# Tuning a minibinder against a starvation-inducible DNA-binding protein

The target, a starvation-inducible DNA-binding protein from Chitinophagaceae: MTTMTAKATTEKHKEMKANIGISEKNLQAVALELNKCLADLMVLYTKTRNYHWNIEGSNFMEMHKFYENQYEELAEAIDAMAERIRALGHYAEGRLSDFLKLTSLVEQEYTNDQQVQLGHLLDDHETIIRNLRRLIDELDEKYKDKGTSDFLTGLLTSHEKTAWMIRSYLK

The starting design, a 75-residue minibinder: MSEIERVFLSQPVFRENRDDRQVRELLPFAVQAWAVLDHDPEALIEVLRRRVAADGPDSPLGRIVEAAAAELLRR

In silico complex, binder last:
Amino acid sequence: MTTMTAKATTEKHKEMKANIGISEKNLQAVALELNKCLADLMVLYTKTRNYHWNIEGSNFMEMHKFYENQYEELAEAIDAMAERIRALGHYAEGRLSDFLKLTSLVEQEYTNDQQVQLGHLLDDHETIIRNLRRLIDELDEKYKDKGTSDFLTGLLTSHEKTAWMIRSYLK
Amino acid sequence: MSEIERVFLSQPVFRENRDDRQVRELLPFAVQAWAVLDHDPEALIEVLRRRVAADGPDSPLGRIVEAAAAELLRR
């Protein structure tokens, strides 16, 4: 027989679910996809910081600053992604080991070579671009989540701009 | 040579397309994912399919992933 205290504790632990016009099944599916995006952004951020620390060569100051600007933009995108997941009523992943399990990106061997670093980052940005383009279509058509689709479209165009800048360094 | 490397390098479609940047990066990604997913073949196949989903199953990348999936599940 449940005591009064045990009953009150059970009721107090009931979580608030988002009631925002999207089914819980779809909210859960969208949150999973956004956590995969968050993982990709975290890995890309970490790689961009790595290259910022370890770049050498004739364009050192230019590349050092270019990478800094990039990871600062990524830090803002990471926070925005995590908060979007929270706004949908789900938890954002926050452990490096979990990000590595979810990501579509690879961490290559260490390099201080500008052309190699930029090549790796171009592959990463283009992978994210292709994933975002596909996911935007799914959000519109399958999940009916126009708010998340619009959010990702802004991220998509930002990544496309960065990819163009990287290609401009890679003759 | 690792198990994942053998799976990929044994495929003509992989070897014939090695000059493509996306194909070149697929093998290192697969090796990393194999390790972090604790050698779970179904989990590896899922992340490989996600990585190449935009290219479609008939693309060189899609064909590589599906051939690798078939080999991994055979074992």

The site combines a target loop, Thr103 to Gln108, with helical surfaces around it. These offer nonpolar side chains such as Leu100, acids such as Asp40, Asp123 and Glu126, and bases such as Lys36, Lys101, Arg130 and Arg134. The binder meets them with its third and fourth helices.

All structures and outcomes here come from a structural model, so they are plausible predictions that no experiment has checked. Each step makes substitutions in the template, meaning the best design so far, and is compared with it.

## 1. Arg51Asn

Q: What does Arg51Asn do in the binder's fourth helix?

A: It ranks far lower. Arg51 hydrogen-bonds to the backbone of target Ser104, whereas the shorter Asn only grazes that residue. Binder Glu25, Phe29 and Ala54 also lose contacts, suggesting that the long arginine helps seat both helices.

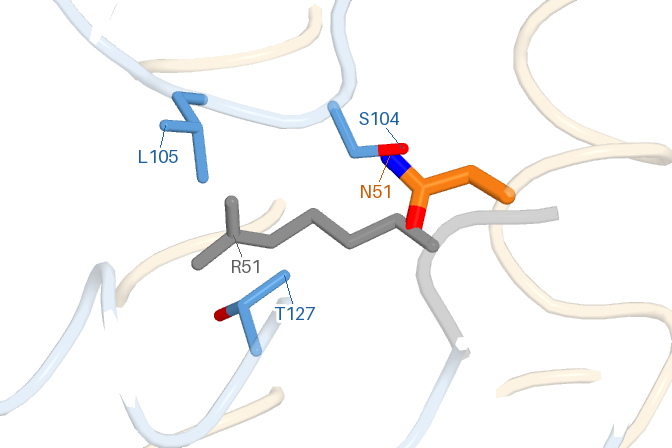
Arg51Asn near target Ser104, Leu105 and Thr127, with the old side chain gray, the new one orange and target residues blue. Each close-up shows one of several predicted models, with close polar atoms joined by dashes; some don't hold up in repeat predictions, and the text doesn't count them.

## 2. Gln32His and Arg50Trp

Q: How does the binder fare with a ring in each contact helix, through Gln32His and Arg50Trp?

A: The calculation strongly disfavors the pair. Gln32 hydrogen-bonds to the target loop's backbone, and Arg50 forms a salt bridge with target Asp40 and a hydrogen bond with Ser104. The variant cannot be placed reliably, and either substitution could be responsible.

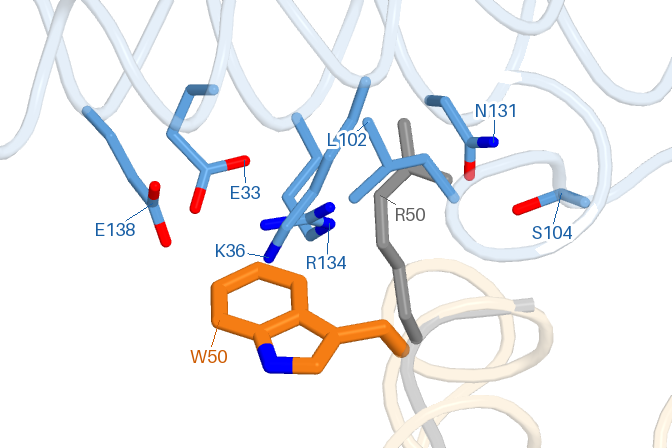
Arg50Trp, with the variant overlaid on the template's pose, near target Lys36, Ser104 and Arg134.

## 3. Glu25Tyr

Q: What happens when Glu25Tyr replaces an acid in the third helix?

A: The predicted effect is positive, and this becomes the template. Glu25 hydrogen-bonds to target Gln108 but sits against Asp123, another negative charge. Tyr rests against Asp123 and His120, hydrogen-bonding to the His120 side chain and the backbone of Gly119 and His120. Relief from repulsion and a better fit probably both contribute.

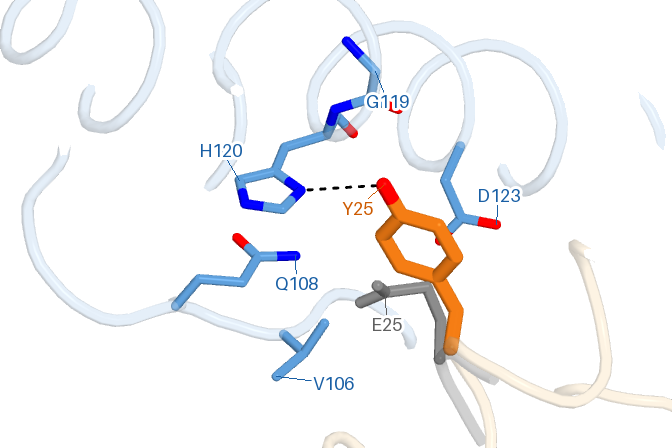
Glu25Tyr among target Gln108, Gly119, His120 and Asp123.

## 4. Gln32Tyr

Q: What does tyrosine do further along that helix, as Gln32Tyr?

A: This variant is expected to be a much weaker binder. Gln32 lies against target Val106 and hydrogen-bonds to the backbone of Leu105 and Glu107; with Tyr, the model finds no convincing complex. A slim amide that both donates and accepts hydrogen bonds seems hard to replace with a ring.

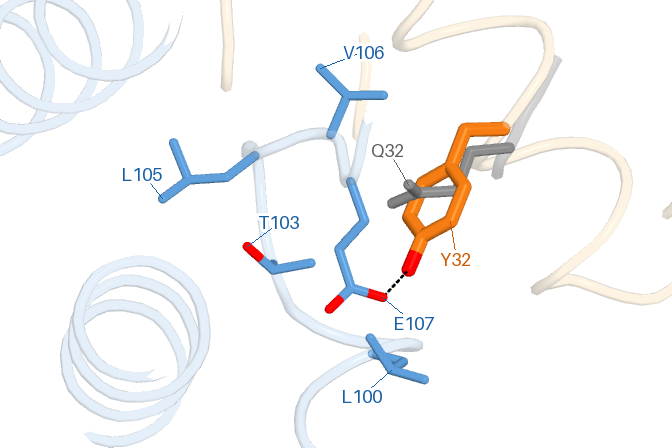
Gln32Tyr beside target Leu105, Val106 and Glu107.

## 5. Arg50Tyr

Q: What comes of Arg50Tyr, which removes a positive charge from the fourth helix?

A: It ranks higher and is carried forward. In the template, Arg50 lies near target Lys36 and Arg134, both also positive. Tyr keeps contact with Lys36, meets Asn131 and hydrogen-bonds to Glu33, while binder Asp55 gains a salt bridge with target Arg130. A neutral ring with a polar tip plausibly suits these mixed charges better.

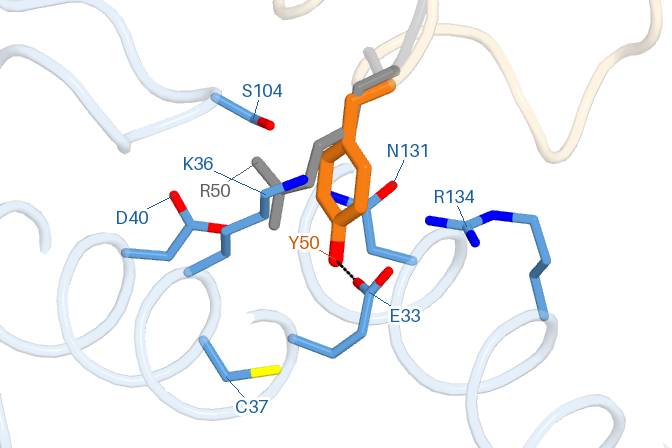
Arg50Tyr among target Glu33, Lys36, Asn131 and Arg134.

## 6. Tyr25Met and Val36Phe

Q: How do the nonpolar substitutions Tyr25Met and Val36Phe perform together?

A: They are expected to hurt. Met25 touches target Val106, giving up the tyrosine's hydrogen bonds around Gly119 and His120. Phe36 keeps the valine's contact with target Leu100 but loses Lys101. Both positions shed contacts, so the cost cannot be assigned to one.

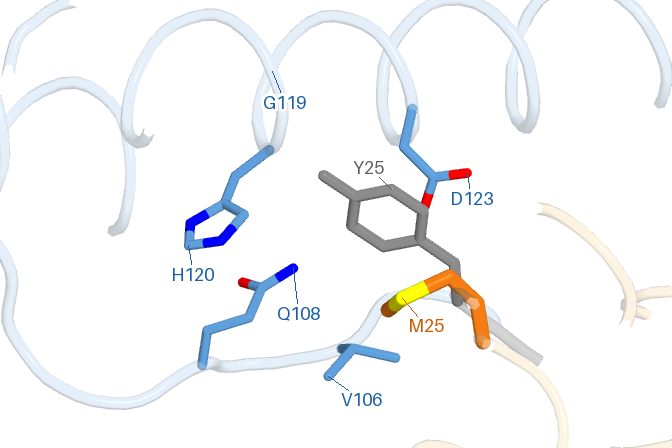
Tyr25Met near target Val106, Gly119, His120 and Asp123.

## 7. Gln22Asn

Q: Does it matter if Gln22Asn shortens a third-helix side chain by one carbon?

A: The predicted effect is strongly negative. Gln22 only brushes target Arg130, and Asn makes no lasting contact, which hardly explains so large a drop. The cause may be indirect: binder Arg21 loses its salt bridge with target Glu126, and Tyr25 loses its hydrogen bonds to the target backbone.

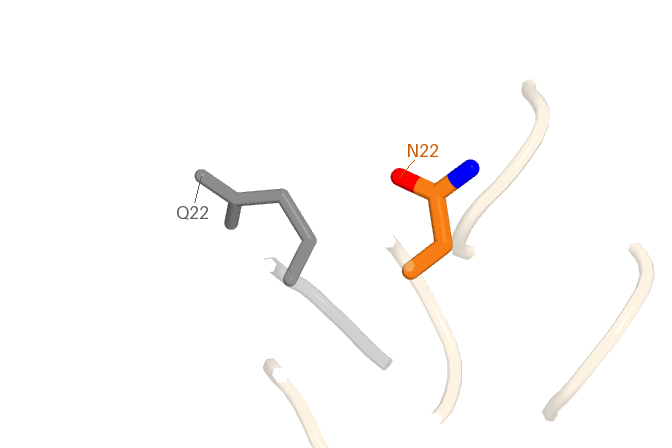
Gln22Asn, with the old binder overlaid on the new pose and no target residue near enough to draw.

## 8. Tyr50Trp and Arg51Tyr

Q: What about the neighboring substitutions Tyr50Trp and Arg51Tyr?

A: The pair ranks far below the template. Trp50 lies against target Lys36 and Ser104 but loses the hydrogen bond to Glu33. Tyr51 still touches Ser104, without the arginine's backbone hydrogen bond or its salt bridge to target Asp123. Ring contacts apparently cannot replace these polar links, though each substitution's share is unknown.

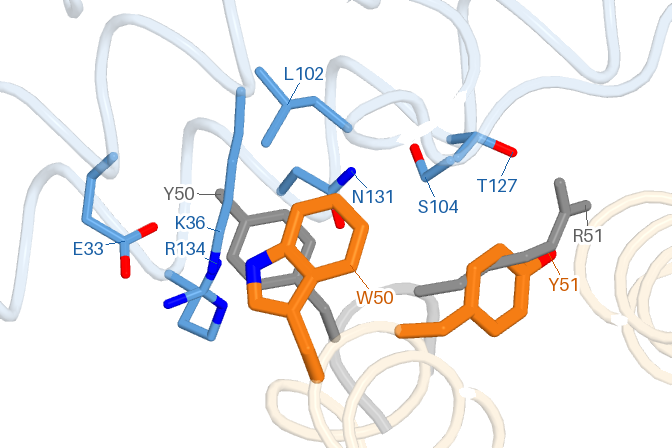
Tyr50Trp and Arg51Tyr near target Glu33, Lys36, Ser104 and Thr127.

## 9. Tyr25Arg and Phe29Ala

Q: What follows when Tyr25Arg and Phe29Ala remove two rings from the third helix?

A: The calculation disfavors the combination. Arg25 forms a salt bridge with target Asp123 but leaves Gly119 and His120. Phe29 covers the target loop from Thr103 to Val106, while Ala scarcely reaches Val106. This step alone cannot tell which loss matters.

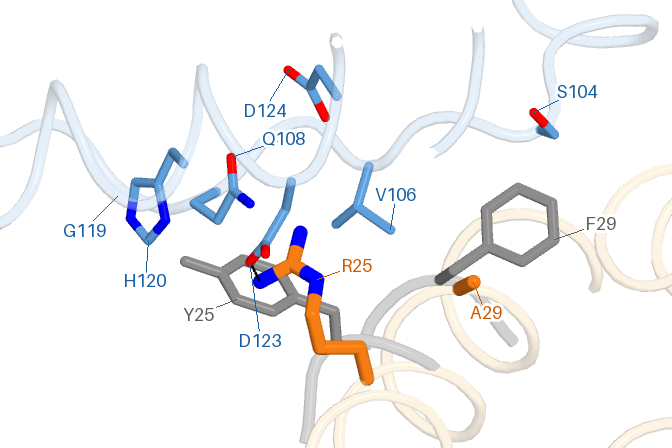
Tyr25Arg and Phe29Ala near target Ser104, Val106, His120 and Asp123.

## 10. Val36Ile

Q: What does one more carbon do in the third helix, with Val36Ile?

A: It ranks lower. Both Val and Ile sit against target Leu100 and Lys101, so the contacts do not explain the difference. Even a conservative substitution can carry a predicted cost.

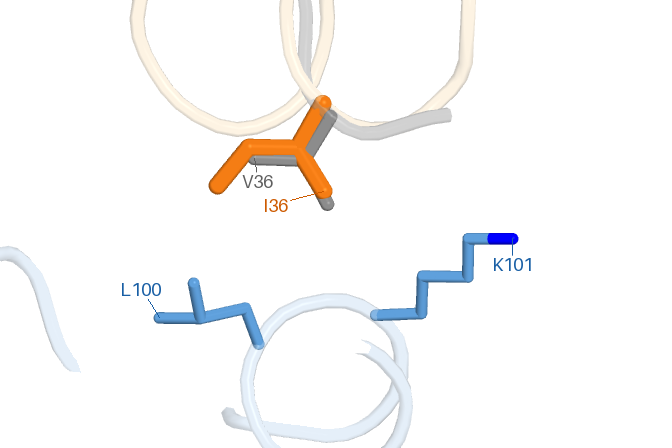
Val36Ile beside target Leu100 and Lys101.

## 11. Gln22Ala and Arg51Glu

Q: How does the design respond to Gln22Ala together with the charge reversal Arg51Glu?

A: It is expected to bind far more weakly, and its position on the target becomes uncertain. Glu51 would put a negative charge where arginine pairs with target Asp123, a likely repulsion. But Ala22 also alters a position that was sensitive in step 7, so both remain suspects.

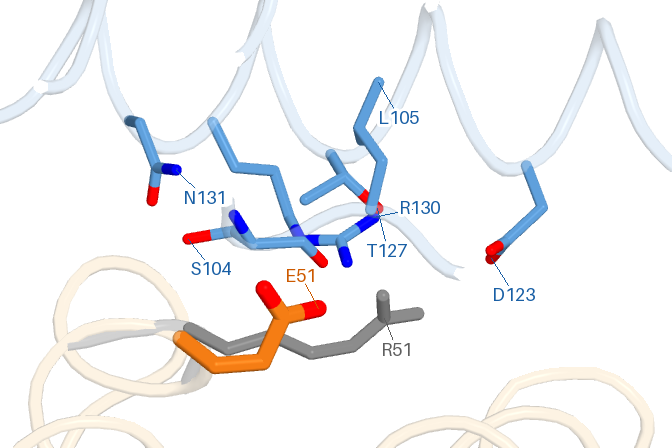
Arg51Glu, with the variant superimposed on the template's pose, near target Ser104, Asp123 and Arg130.

## 12. Ala54Gly and Leu61Val

Q: What results from trimming side chains in the fourth and fifth helices, with Ala54Gly and Leu61Val?

A: The calculation favors the pair, which joins the template. Ala54 touches target Arg130, whereas Gly54 hydrogen-bonds through its backbone to Asn131. Binder Tyr50 trades its hydrogen bond with target Glu33 for one with Asp40 and gains contact with Ser104.

Glycine may let the helix settle closer. Position 61 has no persistent target contact before or after, but Val could act through the binder's fold, so the credit stays with the pair.

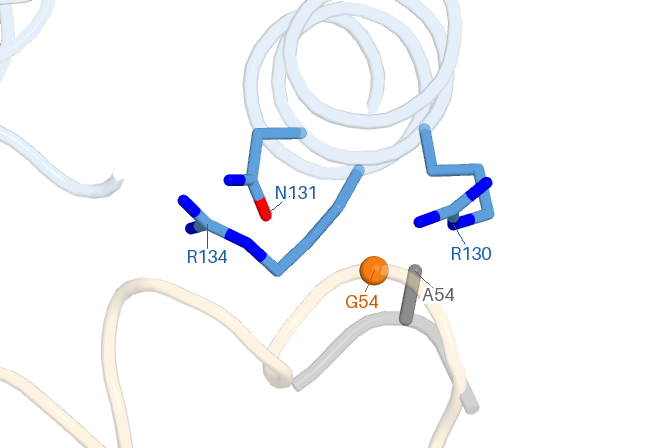
Ala54Gly near target Arg130, Asn131 and Arg134.

## 13. Phe29Gln

Q: What is the effect of making position 29 polar with Phe29Gln?

A: The predicted effect is negative. Gln keeps contact with target Ser104, Leu105 and Val106 but loses Thr103. One helical turn away, binder Tyr25 loses its side-chain contacts with target His120 and its hydrogen bond to Gly119, which may be the greater cost.

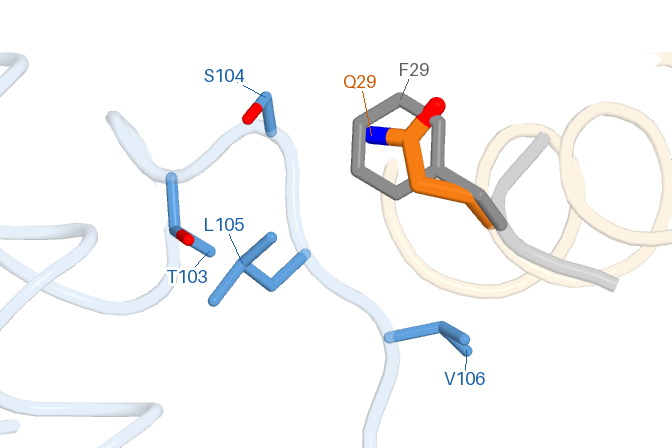
Phe29Gln along target Thr103, Ser104, Leu105 and Val106.

## 14. Tyr25Arg

Q: How does Tyr25Arg do by itself?

A: It is expected to give a weaker binder. Arg again pairs with target Asp123 at the expense of the hydrogen bonds to Gly119 and His120, and binder Arg21 loses its salt bridge with target Glu126. Complementing one charge seems to be worth less than the tyrosine's broader fit.

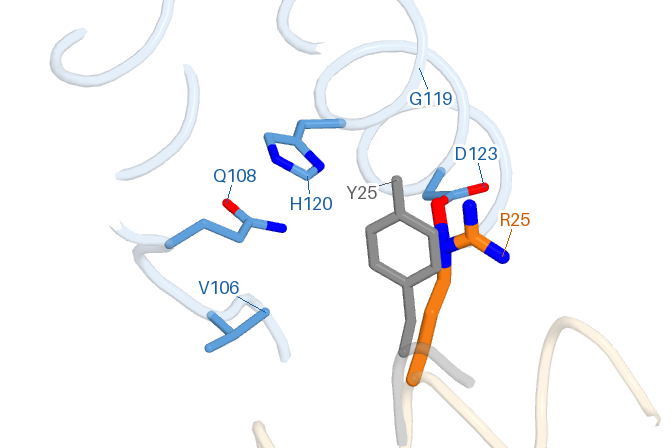
Tyr25Arg near target Gly119, His120 and Asp123.

## 15. Phe29Trp

Q: And if Phe29Trp enlarges the ring at position 29?

A: The variant ranks much lower. Trp stays against the target loop and even adds a hydrogen bond to the Thr103 backbone. However, binder Tyr25 shifts from target Gly119 and His120 toward Leu105 and Val106. As with Gln29, the damage may come from disturbing this neighbor.

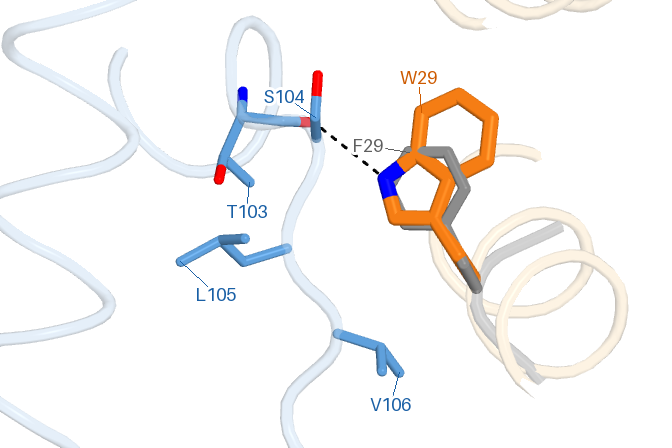
Phe29Trp against the target loop from Thr103 to Val106.

## 16. Phe29Ala

Q: What does Phe29Ala do alone?

A: The ranking is essentially unchanged, and the template keeps Phe. Ala makes only glancing contact with target Ser104 and Val106, but binder Tyr25 holds its contacts and Arg51 gains one with target Thr127. The ring therefore looks dispensable. With step 14, this points to Tyr25Arg as the likelier problem in step 9.

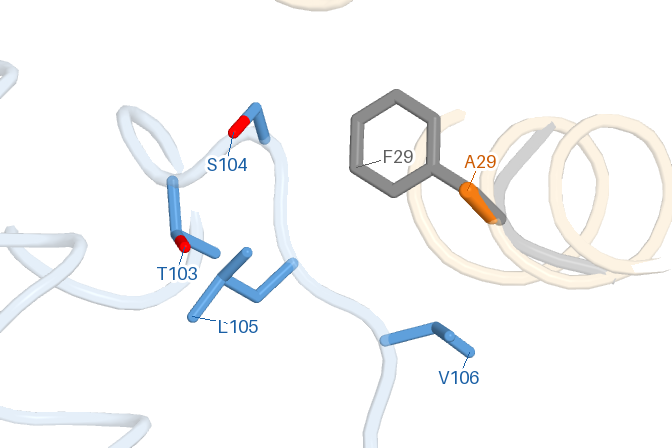
Phe29Ala beside target Thr103, Ser104, Leu105 and Val106.

## 17. Tyr50Leu

Q: How does an aliphatic side chain fare at position 50, with Tyr50Leu?

A: It is strongly disfavored by the calculation. Tyr50 nestles against target Lys36, Asp40 and Ser104, hydrogen-bonding to Asp40 and the Lys36 backbone. With Leu, no dependable binding arrangement emerges. Its shorter reach and lack of a polar tip probably leave it ill suited to this charged patch.

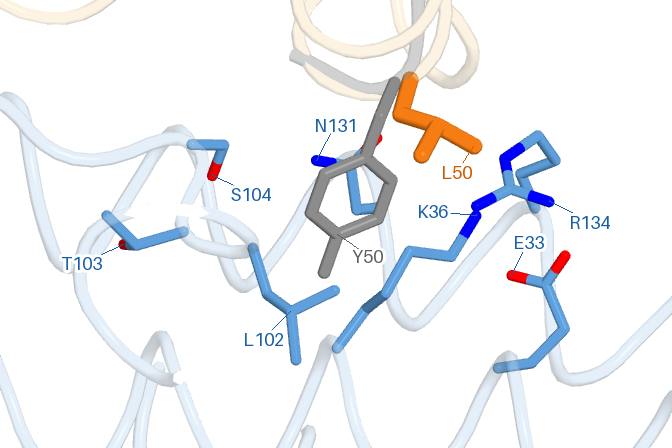
Tyr50Leu, with the variant overlaid on the template's pose, near target Lys36, Ser104 and Asn131.

## 18. Leu37Glu

Q: What happens when Leu37Glu adds an acid to the third helix?

A: It is expected to hurt. Leu37 rests against target Lys101, while Glu hardly touches it and forms no salt bridge. Lysine has a long hydrocarbon stem, and nonpolar contact with that stem may be what this position supplies.

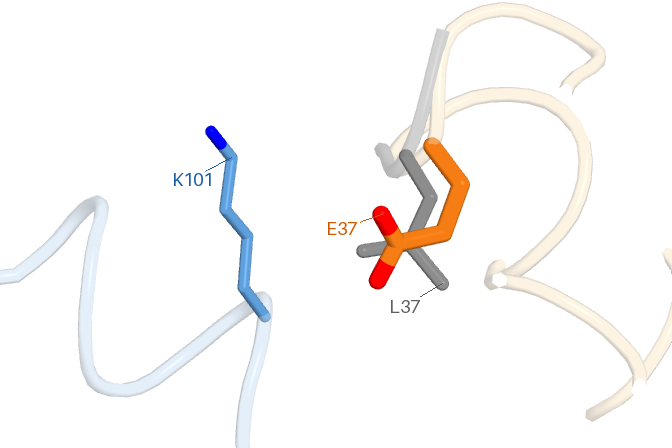
Leu37Glu next to target Lys101.

## The resulting design

The best design overall comes from step 12 and carries Glu25Tyr, Arg50Tyr, Ala54Gly and Leu61Val. It ranks far above the start, and its interface is predicted with confidence.

Its sequence: MSEIERVFLSQPVFRENRDDRQVRYLLPFAVQAWAVLDHDPEALIEVLRYRVAGDGPDSPVGRIVEAAAAELLRR

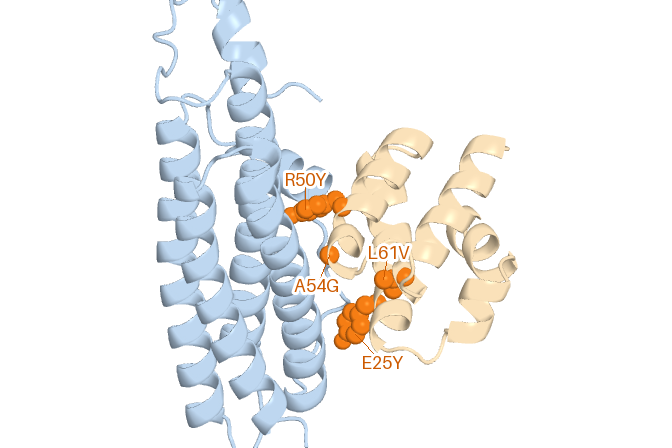
The whole final complex, with the target pale blue, the binder pale orange and the side chains that differ from the start as orange spheres.

## What this target wants from a binder

The predictions favor tyrosine at binder positions 25 and 50, where a neutral ring can lie among charged residues and still form hydrogen bonds. Tyr25 engages target Gly119, His120 and Asp123, while Tyr50 engages Lys36, Asp40 and Ser104. Glu or Arg at 25, and Arg or Leu at 50, all rank lower.

Along the target loop, the model prefers polar side chains that reach the backbone: binder Gln32 for Leu105 and Glu107, and Arg51 for Ser104, with a salt bridge to Asp123 as well. It favors modest nonpolar residues, binder Val36 and Leu37, against target Leu100 and Lys101. Binder Arg21 and Asp55 complement target Glu126 and Arg130, though neither is varied here. Gly54 is favored together with Val61, and Gln22 appears worth keeping despite its faint contact.

The calculations argue against a ring at binder position 32, shortening Arg51, enlarging Val36 or making position 37 acidic. Position 29 accepts Phe or Ala, but Gln and especially Trp are disfavored, and both shift Tyr25. Against this target, an added contact seems of little value if it unseats the contacts next door.